# Shaping a minibinder against archaeal RNase P component 2

The surface of archaeal RNase P component 2 mixes charged, polar and hydrophobic side chains. A binder has to fit against this patchwork while compensating for the water it strips from each polar group.

Target sequence: MGVKEFRHRYIVFEIDAPRAIERWELIKEFQRRASQMGLDQSDEIRPWLTAFQTNRGILRCSHCDKDKAIELLTSISEVGDDRVKISISTITTSGTIRKAKESL

Starting minibinder, 73 residues: MAHLSRREIIRRFRRAIRFVRRNLPNFSRRELRFYESLYRRLVNSSDDSPRFLRLMRNYLRGFLDAIEEFLSQ

All structures and outcomes here come from calculation, not from experiment. Each step modifies the best design so far, and residues belong to the binder unless assigned to the target.

## Step 1: R51A

R51 lies in helix 3. The starting design has no dependable placement on the target, so its contacts are unknown. R51A is predicted to weaken binding. The variant cannot be placed either, leaving no structural explanation.

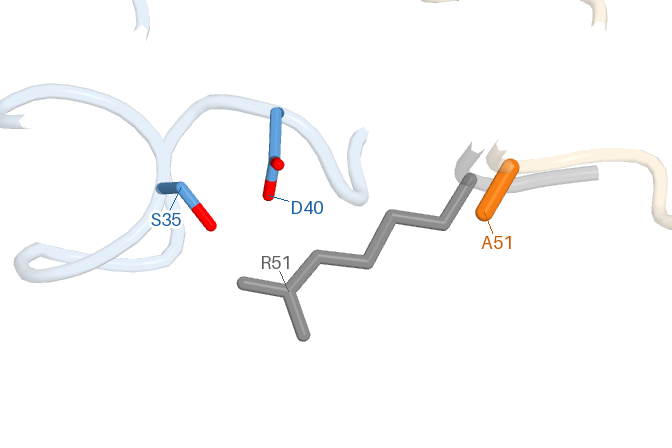
R51A near target S35 and D40, with the old side chain gray, the new one orange and target residues blue. Throughout, dashed lines are the polar contacts of just the one model drawn; the description keeps to bonds found in a majority of the models.

## Step 2: R51A/S72A

The same replacement is paired with an alanine at the far end of helix 3. Computed binding goes down, and the docking stays uncertain.

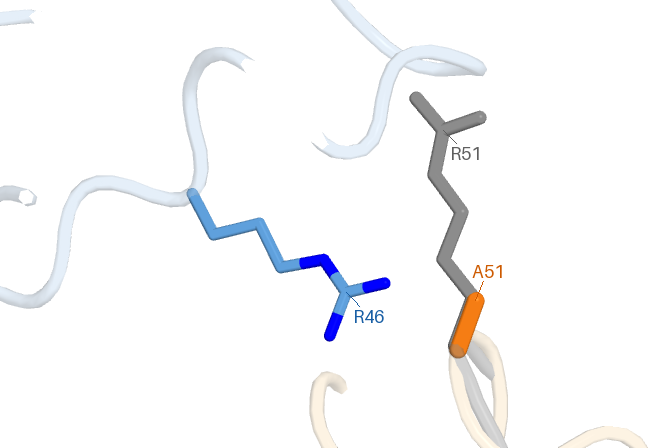
R51A near target R46, with the old binder superimposed on the new pose.

## Step 3: R54W/R57K

Two helix 3 arginines become tryptophan and lysine. The calculation disfavors the pair, again without a trustworthy complex to interpret.

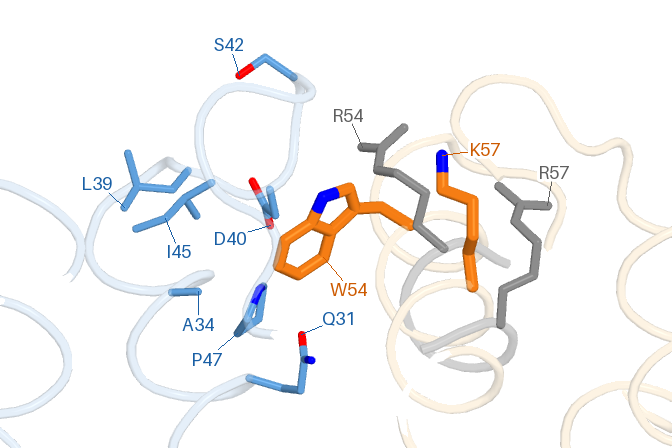
R54W/R57K with target residues including Q31, L39, D40 and I45.

## Step 4: E31D/Y59R

An acidic side chain in helix 2 is shortened, and a helix 3 tyrosine becomes arginine. By the model, this variant is less likely to bind. Its position is unresolved, and neither replacement can be singled out.

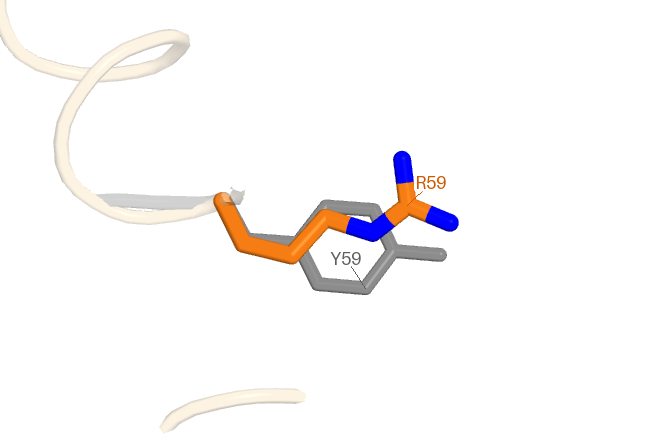
Y59R, with the old binder superimposed on the new pose and no target residue close enough to draw.

## Step 5: R41E/G62S

R41E reverses a charge in helix 2, while G62S adds a small polar side chain to helix 3. Together they are predicted to strengthen binding, and both are carried forward.

The binder now has a defined placement, with S62 grazing target I27 and Q31 and E41 making no consistent contact. Replacing glycine may steady the helix, and the glutamate may ease repulsion within an arginine-rich binder, but their contributions cannot be separated.

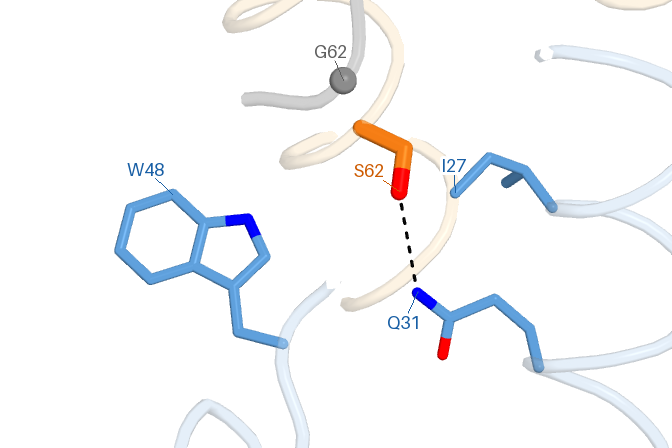
G62S with target I27, Q31 and W48.

## Step 6: S46R/F52Y

Neither S46, in a loop, nor F52, in helix 3, has a lasting contact with the target. Computed binding goes up with the two replacements, and both are kept. The new side chains also lack steady partners, so contacts do not explain the gain.

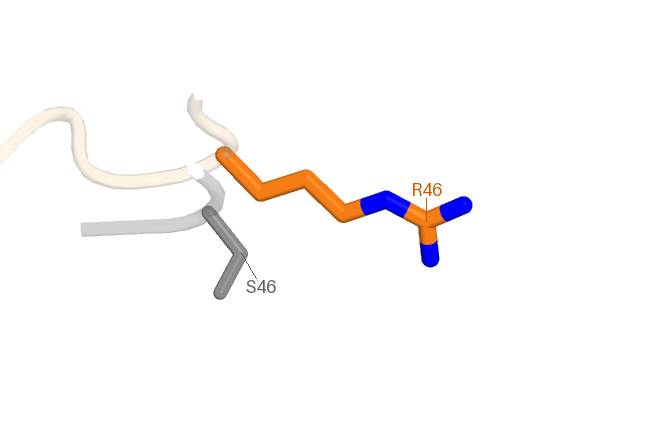
S46R, with no target residue close enough to draw.

## Step 7: R54H/E69W

In helix 3, R54 forms a salt bridge with target D40, hydrogen-bonds to its backbone and rests against target Q41. Farther along, E69 pairs with target R23. Replacing both leaves computed binding essentially unchanged, and neither replacement is kept.

H54 retains the backbone bond and lies against target D40, Q41 and S42. W69 covers target T50, A51 and F52, and D65 gains a salt bridge to target R46, while N58 and R61 lose their packing against target R46 and W48, respectively. Gains and losses plausibly cancel.

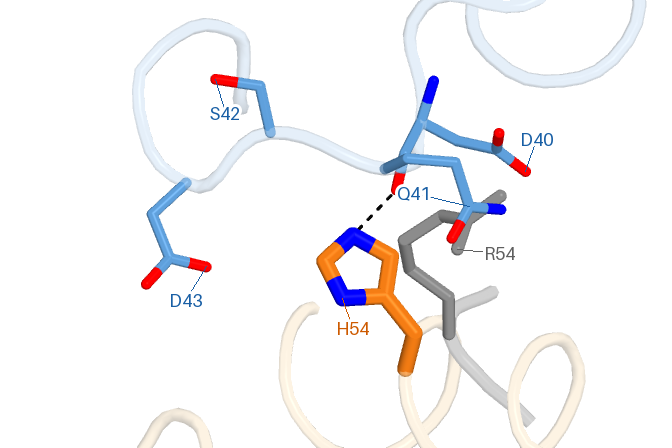
R54H with target D40, Q41, S42 and D43.

## Step 8: R54Y

This time only the arginine that holds target D40 changes. Tyrosine is predicted to diminish binding. Its ring contacts target D40, S42, D43 and R46, and S62 gains contact with target W48, but the salt bridge and backbone bond disappear. Packing seems a poor substitute for polar bonds at this acidic loop.

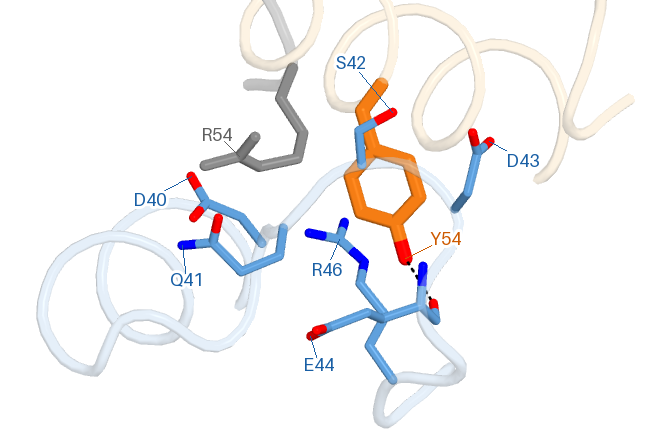
R54Y with target residues including D40, S42, D43 and R46.

## Step 9: E31L/F34H

Both helix 2 residues lean on target W24, and F34 also meets target K28. With leucine and histidine in their place, computed binding drops sharply. The binder can no longer be reliably docked. A polar histidine may cover the tryptophan less well than phenylalanine, though E31L could share the responsibility.

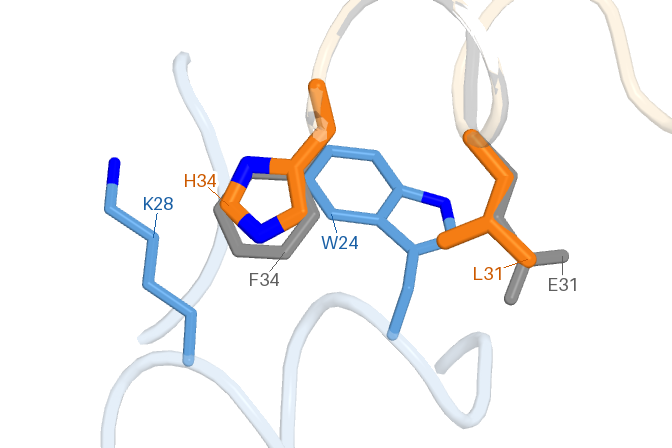
E31L/F34H with target W24 and K28, the variant superimposed on the earlier design's pose.

## Step 10: M1R/R54I

The terminal M1 has no regular target partner, whereas R54 engages target D40 and Q41. The calculation disfavors this pair of replacements. R1 finds no steady contact, and I54 only brushes those two residues. As with tyrosine, lost polar bonds are a likely cause, although M1R is not tested alone.

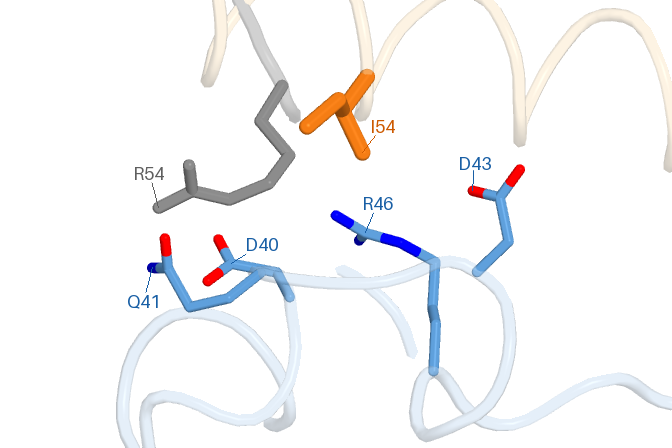
R54I with target D40, Q41, D43 and R46.

## Step 11: F70E

F70, near the end of helix 3, makes no persistent target contact. Glutamate here is predicted to boost binding greatly and joins the best design so far.

The contacts do not account for this. E70 has no steady partner either, while R54 loses its backbone bond to target D40 and N58 its packing against target R46. Removing a hydrophobic group or offsetting the binder's positive charge might help, but both ideas are conjecture.

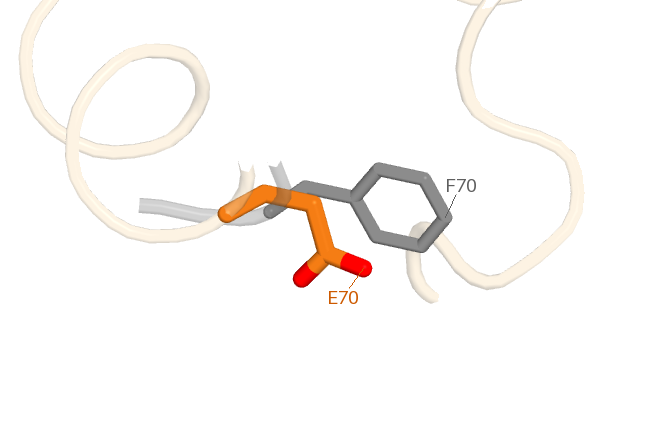
F70E, with no target residue near enough to show.

## Step 12: S62A

S62 sits against target I27 and hydrogen-bonds to target Q31. Removing its hydroxyl is predicted to weaken binding severely.

A62 still touches target I27, but the hydrogen bond is gone, as is the one from Y59 to the backbone of target K28. R54 trades its salt bridge with target D40 for a backbone bond, while N58 bonds to target Q31 and packs against target R46. The hydroxyl probably keeps a wider polar network aligned.

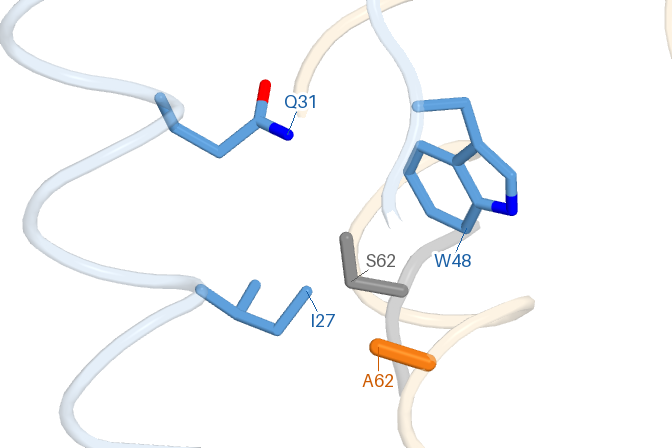
S62A with target I27, Q31 and W48.

## Step 13: F34L

The ring lying against target W24 and K28 is exchanged for leucine. By the model, the variant is far less likely to bind, and its placement becomes uncertain. Hydrophobicity alone appears insufficient, perhaps because a broad, flat ring better covers the tryptophan and the lysine's carbon chain.

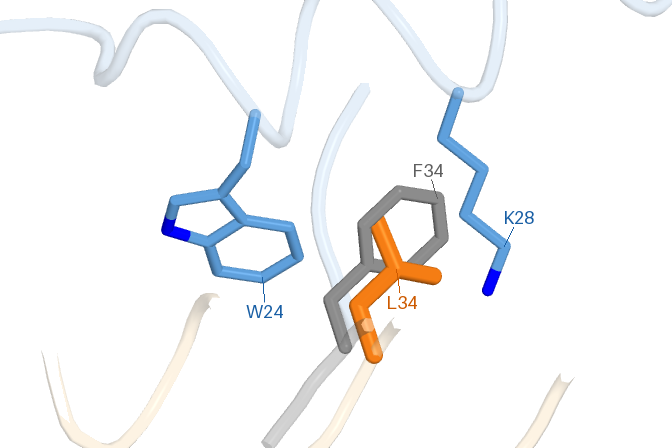
F34L with target W24 and K28.

## Step 14: N58H

N58, midway along helix 3, hydrogen-bonds to target R46 and touches target W48. Histidine is strongly disfavored by the calculation.

H58 contacts both, but its hydrogen bond goes to target Q31. R54 loses its salt bridge and packing with target D40, and Y59 its bond to the target K28 backbone. R30 gains a salt bridge to target E25, yet R30 and E31 approach like charges, target R19 and E22. The larger side chain seems to shift the whole interface.

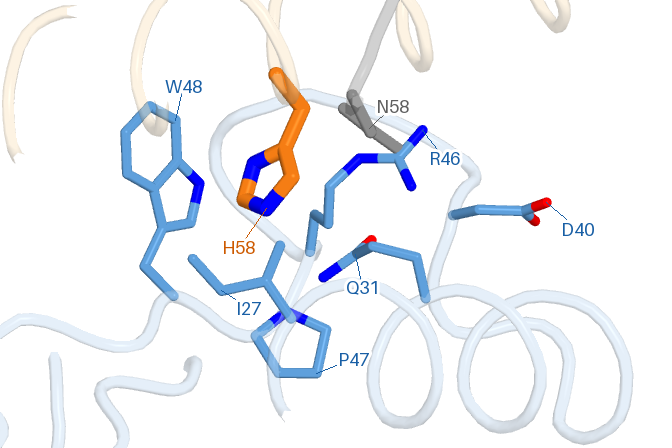
N58H with target residues including Q31, R46 and W48.

## Step 15: F34Q/N58L

Glutamine replaces the ring on target W24 and K28, and leucine replaces the amide bonded to target R46. Computed binding falls steeply, and no dependable complex remains. Losing aromatic packing and a hydrogen bond could each contribute, consistent with the single replacements at these positions.

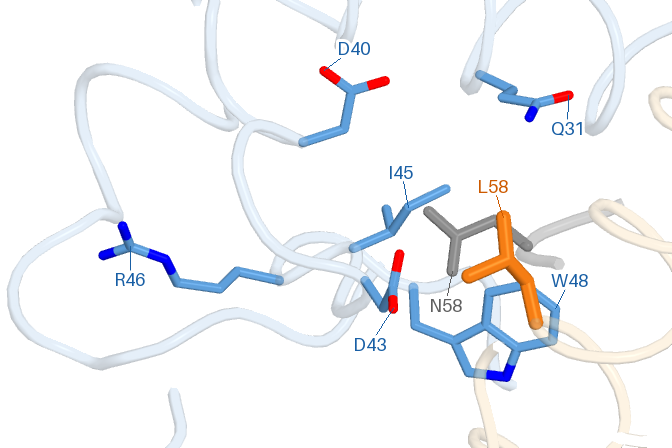
N58L with target residues including Q31, R46 and W48.

## Step 16: R30A/L55M

R30 in helix 2 pairs with target E22 and lies along target W24, while L55 in helix 3 presses on target Q31. The replacements are predicted to diminish binding greatly.

A30 still touches target W24 but cannot form the salt bridge, and M55 only skims target Q31. R51 takes over the salt bridge to target D40 from R54, which bonds to that residue's backbone instead. N58 leaves target W48, and R61 nears the like-charged target R60. Either replacement could drive this rearrangement.

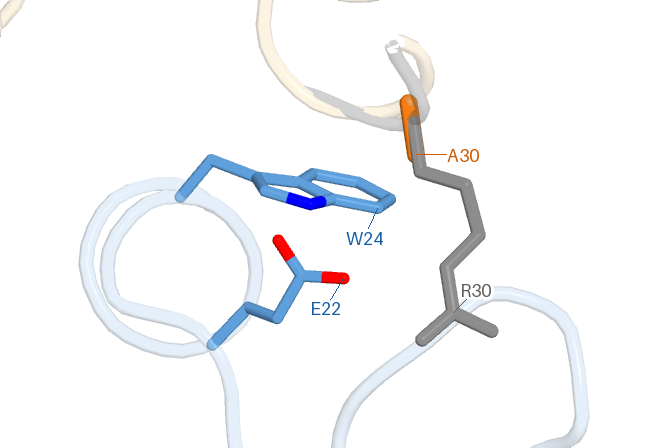
R30A with target E22 and W24.

## What this target wants from a binder

The best design overall comes from step 11 and carries R41E/S46R/F52Y/G62S/F70E. It is predicted to bind far more strongly than the start, with a well-defined modelled interface.

Final sequence: MAHLSRREIIRRFRRAIRFVRRNLPNFSRRELRFYESLYRELVNSRDDSPRYLRLMRNYLRSFLDAIEEELSQ

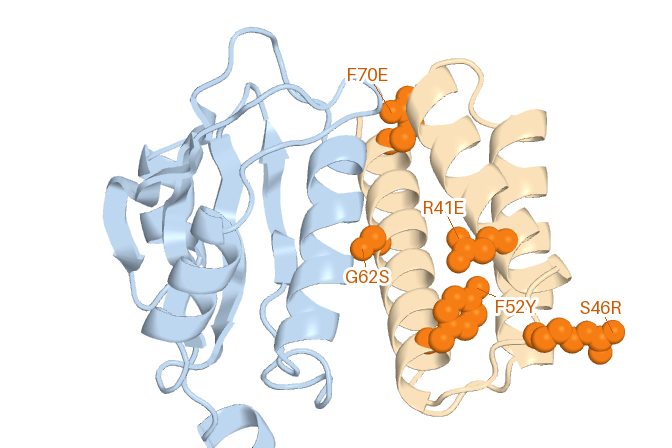
The final complex, with the target pale blue, the binder pale orange and side chains that differ from the start as orange spheres.

The predictions favor an interface carried by two helices. Helix 2 surrounds target W24 with R30, E31 and the aromatic F34, while R30 and the loop residue S28 offer polar partners to target E22.

On helix 3, the favored arrangement packs L55 and Y59 against target Q31, with Y59 also reaching target I27 and K28. Compact hydrogen-bonding side chains suit the center: S62 for target Q31 and N58 for target R46. Position 54 does best with a polar partner for target D40, such as arginine. R51 bonds to the backbone of target S35, and R61 and D65 engage target W48.

The calculation argues against giving up phenylalanine at 34, enlarging N58, removing the S62 hydroxyl, relying on packing alone at 54, or changing R30 and L55 together to alanine and methionine. It also favors some changes outside the contact surface, most clearly glutamate at 70, for reasons the contacts leave open.